The target is the Rieske iron-sulfur subunit of a bacterial cytochrome bc1 complex.

Target sequence: MQQGVVALYQRCVHLGCRVPWCLSSQWFECPCHGSRYDHVGEQKRGPAPRGMDRFVVSVQGGSVFVDTKTVIIGPPIGTNTTGQDPEGPHCNGEASAG

Starting nanobody, numbered sequentially rather than by an antibody scheme: EVQLVESGGGVVQPGGSLRLSCAASGFTSNRNDMYWYRQAAGIERELIASISYDGGTSYVKSVKGRFTISRDNSENTMYLQMNSLRAEDTGLYYCAKSPFSGDITVSYLRRLYLYWGQGTLVTVSS

Folding the sequences together gives this model.
């Protein structure tokens, strides 16, 4: 993370579903099995075994650069650097099929 | 230069249909996740549909079964087919894209970092 910017691999750590951003909660919320992550990819709920993996970023001249050759494994369950609670209703309550 | 240009908005009666288009330039749309958002007066933009670079689609509950997101790779254009329109669908409709191709998203200050179009207005009234 650099200057409040984090570049995330947008696949759920559980089984690889795409993890859309939920505007109402301001979390990433996986529709497959209910994994939820805060805005920096830290695991908040569900079966995912860690936070979302991420990439190295740099910010130069107002532009964001992402180094996709270096994958940083997501933080362990319980990591909470933001203190972010859901900021509104979740976009999904539970995924019943995987 | 990256550009997203929405079109196809207009005035339609309840129960009617519209097809919105999002013409993309400056990038190949089938390598990015793309989104439709809408904004009614006095509320924040809401995500209503998405299409991933690998073709997967998702919808919010309020539009599922009525709206269909699609993409024509030969025309670098995303579409939103809107059927069975209701008064509560009235609003400004935006297309948006992820900043990088593939499965990369960027978060800044509790928001996704997206590129946005200018919007096209949909009015559902009799």
């Amino acid at each position: 993370m650099q200057q409040g910017v984090v570049a995330l691999y947008q696949r759920c750590v559980h089984l690889g579903c795409r993890v859309p951003w939920c505007l109402s909660s301001q979390w990433f919320e996986c529709p497959c099995h209910g994994s939820r992550y805060d805005h920096v990819g830290e695991q908040k709920r569900g079966p995912a075994p860690r936070g979302m993996d991420r990439f190295v970023v740099s910010v130069q001249g107002g532009s964001v650069f992402v180094d996709t050759k270096t994958v940083i494994i997501g933080p362990p369950i319980g990591t909470n650097t933001t203190g972010q609670d859901p900021e509104g209703p979740h976009c999904n309550g539970e995924a019943s099929a995987g | 230069e990256v550009q997203l240009v929405e079109s196809g908005g207009g005035v339609v009666q309840p129960g009617g249909s519209l097809r919105l288009s999002c013409a993309a330039s400056g990038f190949t749309s089938n390598r990015n996740d793309m989104y439709w958002y809408r904004q009614a007066a006095g509320i924040e933009r809401e995500l209503i549909a998405s299409i991933s670079y690998d073709g997967g689609t998702s919808y919010v509950k309020s539009v599922k079964g009525r709206f269909t997101i699609s993409r024509d790779n030969s025309e670098n254009t995303m579409y939103l087919q809107m059927n069975s329109l209701r008064a509560e669908d009235t609003g400004l409709y935006y297309c948006a894209k992820s900043p990088f191709s593939g499965d990369i998203t960027v978060s800044y200050l509790r928001r996704l970092y997206l590129y946005w179009g200018q919007g096209t207005l949909v009015t559902v009234s009799s």

All structures and outcomes here are computed predictions, so experiments might show something different.

Here is the call for the first trial, binder leucine 112 to aspartate: predicted binding is far down. Leu112 lies in CDR3 and rests against the target's Trp21 and Phe28, whereas the aspartate variant cannot be placed on the target with confidence. A carboxylate is costly to strip of water, and these aromatic rings probably offer it little in return. The starting design remains the incumbent, the best design so far.

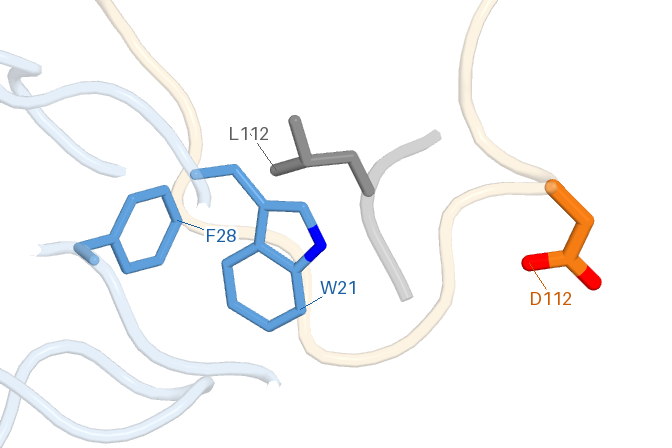
Leucine 112 to aspartate, overlaid on the earlier pose near target Trp21 and Phe28, with the old side chain gray, the new one orange and target residues blue. Only one of the repeated predictions is pictured each time, with dashes for its possible hydrogen bonds; the text counts only contacts that most of the models share.

Once binder proline 99 is changed to leucine, the modelled interaction with the target is undermined. Pro99, in CDR3, has no steady contact with the target, and the variant has no reliable pose, so contacts do not explain the result. Proline restricts its own backbone, and it may help hold the loop in a useful shape.

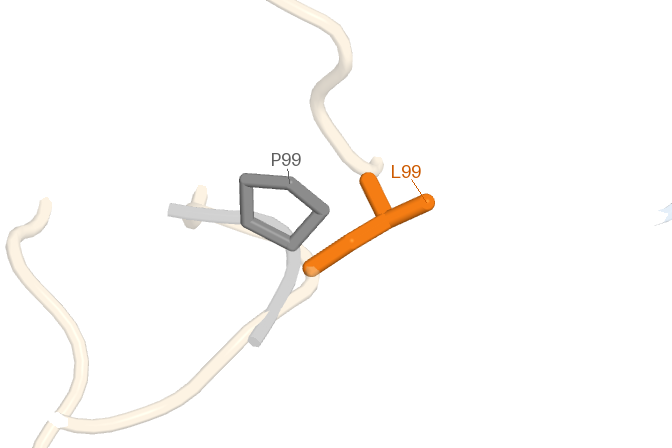
Proline 99 to leucine, with no target residue near enough to be drawn.

The next trial assesses binder leucine 112 to isoleucine, and its predicted binding is weaker than the incumbent's. Leucine's packing against target Trp21 and Phe28 gives way to an uncertain binding mode. Isoleucine is equally large and also nonpolar, but it branches closer to the backbone. The loss is milder than with aspartate, suggesting that both hydrophobicity and shape count here.

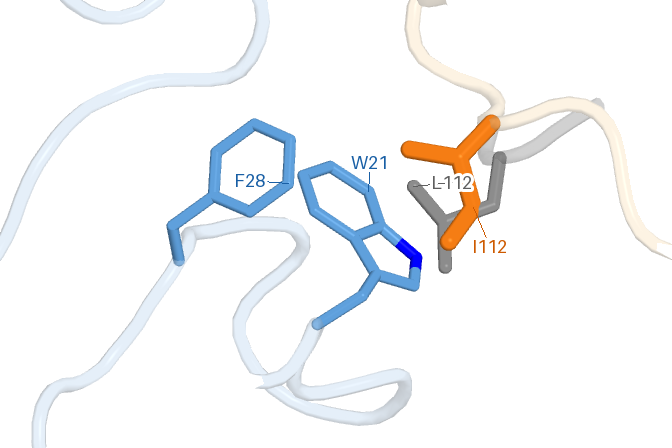
Leucine 112 to isoleucine, beside target Trp21 and Phe28.

Glycine 102 to aspartate on the binder: computed binding is down against the incumbent. Gly102, in CDR3, only grazes the target's Arg18. An acid near an arginine might seem attractive, but the variant yields no dependable pose in which to look for a salt bridge. The loop may need glycine's small size or backbone freedom.

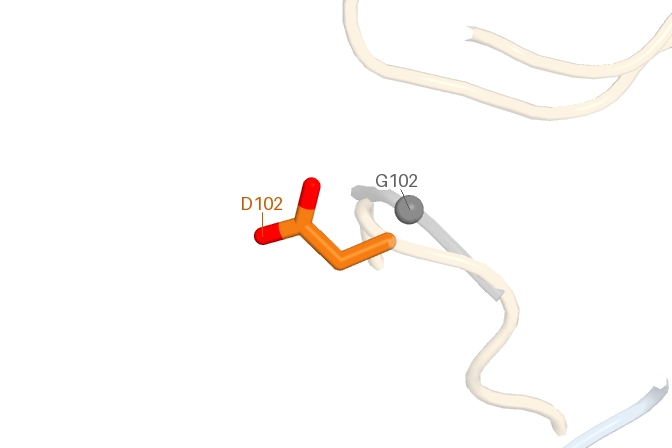
Glycine 102 to aspartate, with no target residue close enough to show.

Here is what serine 107 to methionine does to this binder: it raises predicted affinity. Ser107, in CDR3, makes a backbone-to-backbone hydrogen bond with target Val6 and also bonds to the backbone of target His39. Methionine keeps the first bond, gives up the second, and settles against the target's Val6, Trp21 and Phe28. Covering this nonpolar patch with a long, flexible side chain appears to be worth more than the lost hydrogen bond. The Met107 design becomes the incumbent.

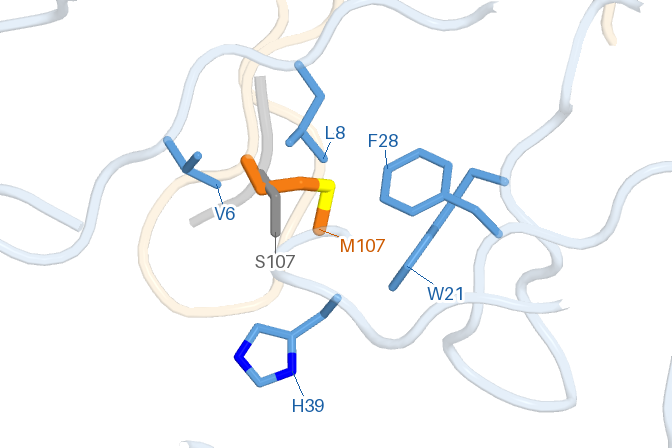
Serine 107 to methionine, among target Val6, Leu8, Trp21, Phe28 and His39.

With three binder mutations together, tyrosine 53 to lysine, aspartate 54 to glutamate and isoleucine 104 to glutamine, the predicted interaction is severely undermined. In the incumbent's CDR2, Tyr53 hydrogen-bonds to target Arg11 and leans on Arg18, while Asp54 merely brushes both. Ile104, in CDR3, lies against target Phe55 and Thr68. The variant has no trustworthy placement. Lysine could be repelled by the arginines, and glutamine could spoil nonpolar packing, but this trial cannot apportion the blame.

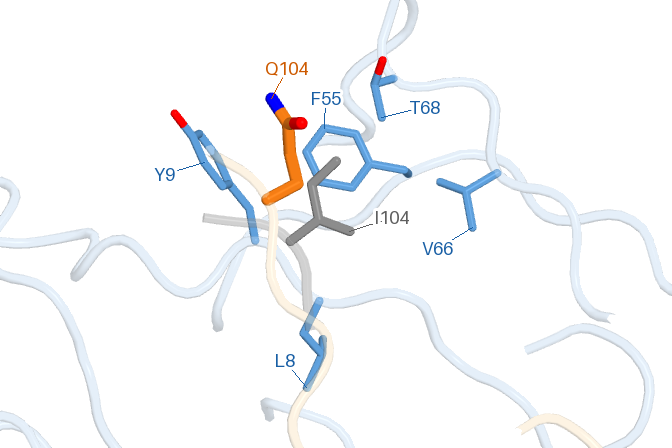
Isoleucine 104 to glutamine, with target Leu8, Tyr9, Phe55, Val66 and Thr68.

The call for binder arginine 110 to isoleucine is that predicted binding is sharply down. Arg110, in CDR3, rests on the target's His39 and forms a salt bridge with its Glu87; with isoleucine, no convincing complex emerges. The cause could be the lost contacts or the arrival of a stiff, branched, nonpolar side chain, and one substitution cannot distinguish the two.

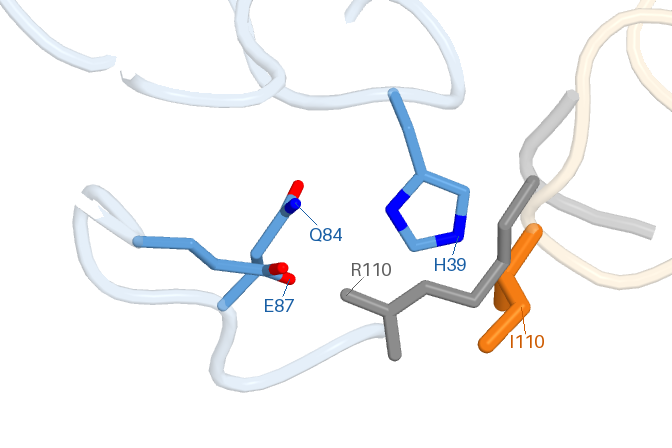
Arginine 110 to isoleucine, near target His39, Gln84 and Glu87.

Once the binder takes phenylalanine 100 to tyrosine, valine 106 to isoleucine and leucine 109 to proline, all in CDR3, the modelled interaction is greatly weakened. Beforehand, Phe100 contacts target Val66, Val106 contacts target Ala7 and Val64, and Leu109 shares a backbone hydrogen bond with target Gly4. Afterwards the pose is uncertain. Proline lacks an amide hydrogen and could disrupt the backbone pairing, while the other two mutations add bulk against small nonpolar residues. Any of them might contribute.

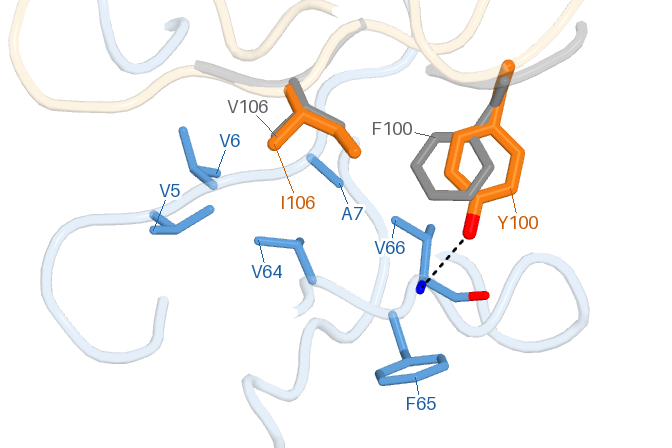
Valine 106 to isoleucine and phenylalanine 100 to tyrosine, with target Val5, Val6, Ala7, Val64, Phe65 and Val66.

Binder leucine 112 to isoleucine is now assessed with Met107 present, and its computed binding is weaker than the incumbent's. This time the variant has a usable pose, and isoleucine touches target Trp21 just as leucine does. The unchanged partner leaves the loss unexplained, although leucine may simply fit the ring better.

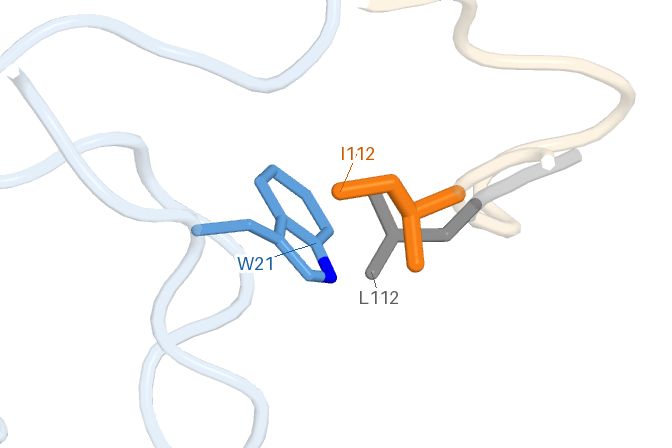
Leucine 112 to isoleucine, next to target Trp21.

Tyrosine 113 to glycine on the binder: predicted binding falls far below the incumbent's. Tyr113, in CDR3, lies against the target's Val64, a strand residue, and the glycine variant finds no reliable placement. Removing the ring takes away packing surface and also loosens the backbone, either of which could unsettle the loop.

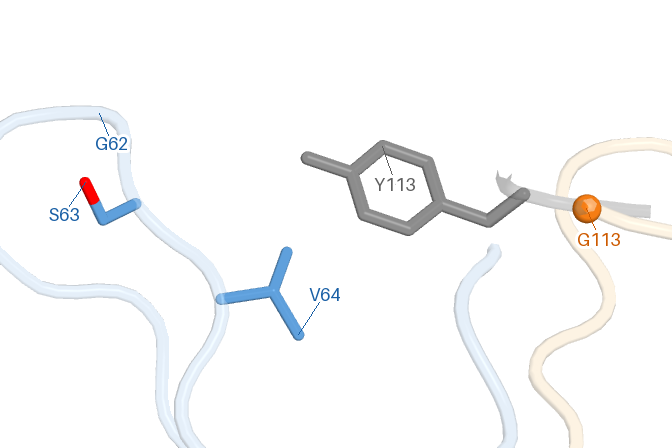
Tyrosine 113 to glycine, with target Gly62, Ser63 and Val64.

Here is what leucine 112 to aspartate does to the Met107 binder: it greatly lowers expected affinity. Leucine sits against target Trp21, while the charged variant again lacks a credible pose. Methionine's added packing does not rescue this mutation, which supports the inference that the aromatic patch needs a nonpolar partner at binder position 112.

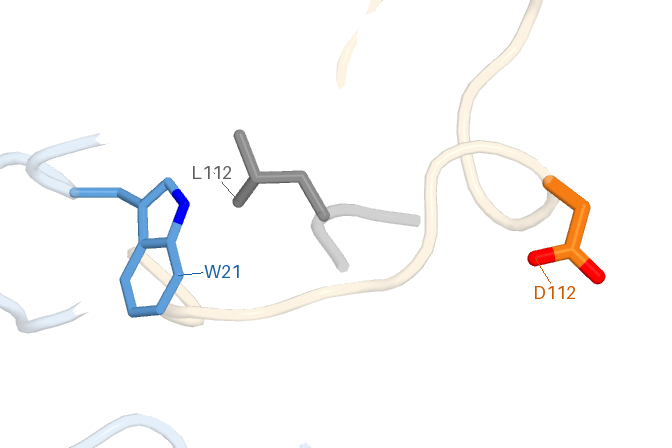
Leucine 112 to aspartate, overlaid on the earlier pose beside target Trp21.

With binder tyrosine 53 changed to tryptophan, the predicted strength of the interaction is essentially undisturbed. Tyrosine's hydrogen bond to target Arg11 and its contact with Arg18 disappear, and tryptophan finds no steady partner. Elsewhere, the binder's framework Tyr37 gains contact with target Leu23. Either that gain offsets the losses or Tyr53 contributes little. The incumbent stays, keeping its tyrosine.

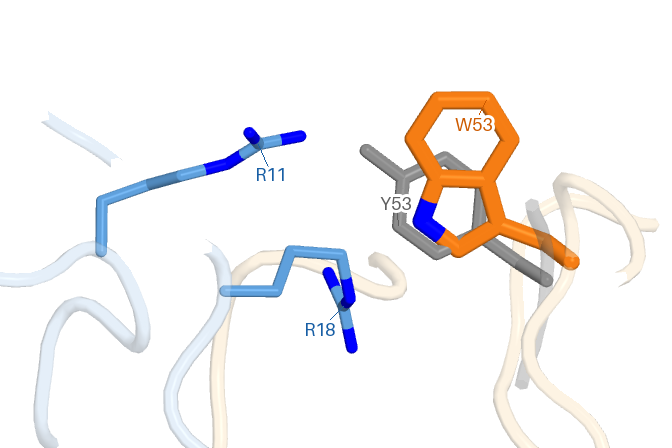
Tyrosine 53 to tryptophan, with target Arg11 and Arg18.

Here is the call for binder threonine 105 to valine: modelled binding is up. Both residues, in the middle of CDR3, make a backbone hydrogen bond with target Leu8 and nestle against Leu8, Gln10 and Phe28. The partners do not change, so the explanation must be inferred from chemistry. Valine has nearly threonine's shape with a methyl in place of the hydroxyl, which probably suits these largely nonpolar surroundings better. Val105 joins Met107 in the incumbent.

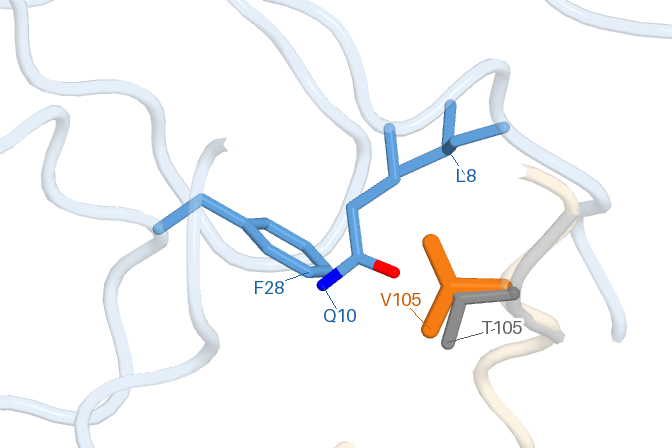
Threonine 105 to valine, against target Leu8, Gln10 and Phe28.

Once the binder receives asparagine 32 to tyrosine, serine 58 to aspartate and arginine 110 to glycine, the predicted interaction is greatly strengthened. Position 32, in CDR1, has no steady target contact before or after. In CDR2, Ser58 has none either, but Asp58 touches target Leu23 and hydrogen-bonds to its backbone. Gly110 gives up arginine's salt bridge to target Glu87 and only skims Trp21, Gln26 and His39.

The interface shifts elsewhere too. Binder Val60 reaches target Leu23, and Met107 trades packing against target Val6 for His39. Binder Asp54 loses a salt bridge to target Arg11, while binder Arg31 comes close to that like charge. The new grip on Leu23 and a more flexible CDR3 are plausible benefits, but no mutation can be credited alone. The Glu87 salt bridge is evidently dispensable in this combination, so isoleucine's earlier failure may owe something to its shape. All three mutations enter the incumbent.

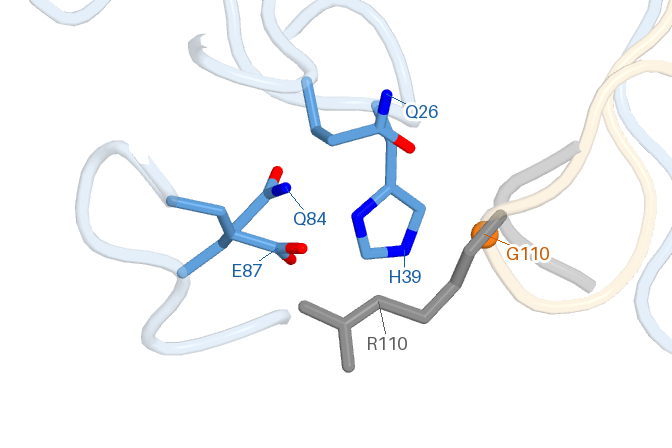
Arginine 110 to glycine, with target Gln26, His39, Gln84 and Glu87.

The variant assessed next is binder methionine 107 to leucine, and its expected binding is weaker than the incumbent's. Leucine keeps the backbone bond to target Val6 and the contacts with Trp21 and Phe28, but its side chain meets Val6 instead of His39. Since methionine outperforms both serine and leucine, the site seems to reward a nonpolar side chain with unbranched reach.

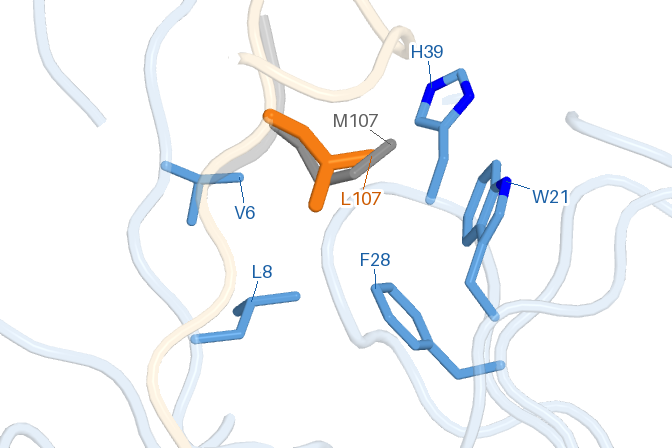
Methionine 107 to leucine, among target Val6, Leu8, Trp21, Phe28 and His39.

Aspartate 103 to serine on the binder: computed binding is far down against the incumbent. Asp103, in CDR3, forms salt bridges with both Arg11 and Arg18 of the target. Serine retains the contact with target Tyr9 and the backbone bond to Gln10, but replaces those bridges with a hydrogen bond to Arg11. Among other shifts, binder Tyr53 leaves target Arg18, and binder Asp58 loses its bond to target Leu23. A neutral hydroxyl is probably a poor substitute for a negative charge between two arginines.

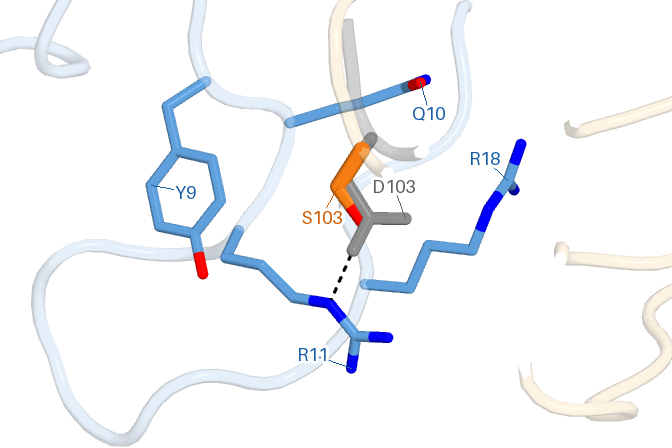
Aspartate 103 to serine, with target Tyr9, Gln10, Arg11 and Arg18.

Here is what aspartate 33 to serine, phenylalanine 100 to valine and valine 105 to serine do to this binder: they lower predicted affinity steeply. Position 33, in CDR1, loses its salt bridge to target Arg18. Val100 still touches target Val66, though with a smaller side chain. Ser105 keeps the backbone bond to target Leu8 and adds hydrogen bonds to Gln10, but no longer packs against Leu8. Lost charge pairing and reduced nonpolar burial are both likely costs, though this trial cannot separate them. The incumbent stands.

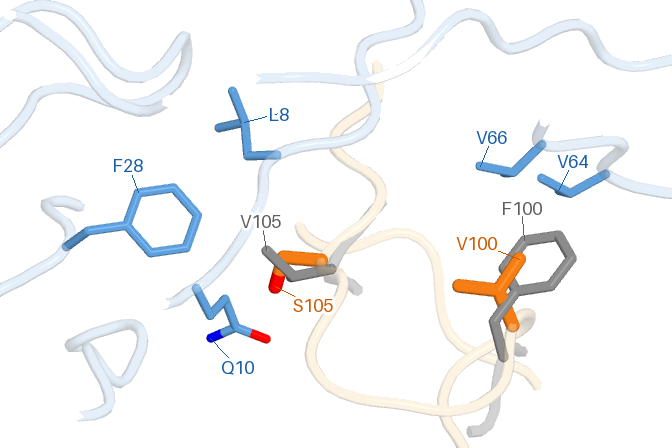
Valine 105 to serine and phenylalanine 100 to valine, with target Leu8, Gln10, Phe28, Val64 and Val66.

The best design overall carries Tyr32, Asp58, Val105, Met107 and Gly110. Its interface is modelled with confidence, and it is predicted to bind far better than the starting nanobody.

Final sequence: EVQLVESGGGVVQPGGSLRLSCAASGFTSNRYDMYWYRQAAGIERELIASISYDGGTDYVKSVKGRFTISRDNSENTMYLQMNSLRAEDTGLYYCAKSPFSGDIVVMYLGRLYLYWGQGTLVTVSS

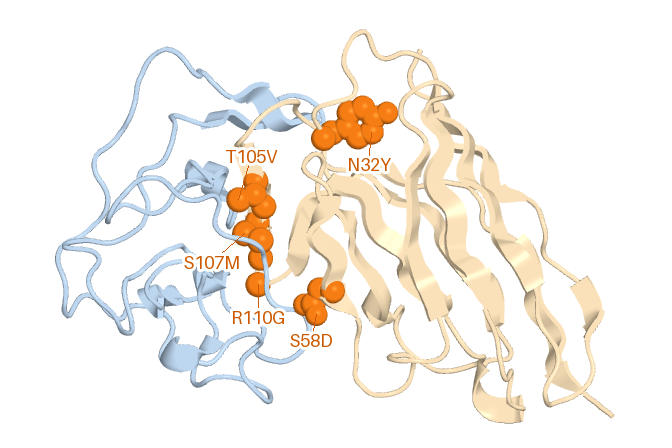
The whole final complex, with the target pale blue, the binder pale orange and side chains that differ from the start as orange spheres.

For this target, the predictions favor a CDR3 that runs alongside a target strand, with the backbone of binder positions 103, 105, 107 and 109 bonded to target Gln10, Leu8, Val6 and Gly4, respectively. Single mutations give the clearest side-chain preferences: aspartate at 103 for target Arg11 and Arg18, valine at 105 for Leu8 and Phe28, methionine at 107 for Trp21, Phe28 and His39, leucine at 112 for Trp21, and tyrosine over glycine at 113 for Val64. Binder Pro99 and Gly102 are also worth keeping, perhaps for loop shape.

Support for binder Asp33, Asp58, Phe100, Ile104 and Gly110 is less direct, since it comes from combined mutations, while position 53 tolerates tyrosine or tryptophan. The predictions argue against putting charge on the target's aromatic patch, removing the acid between its arginines, placing isoleucine at binder position 110, and treating similar nonpolar side chains as interchangeable at 107 and 112.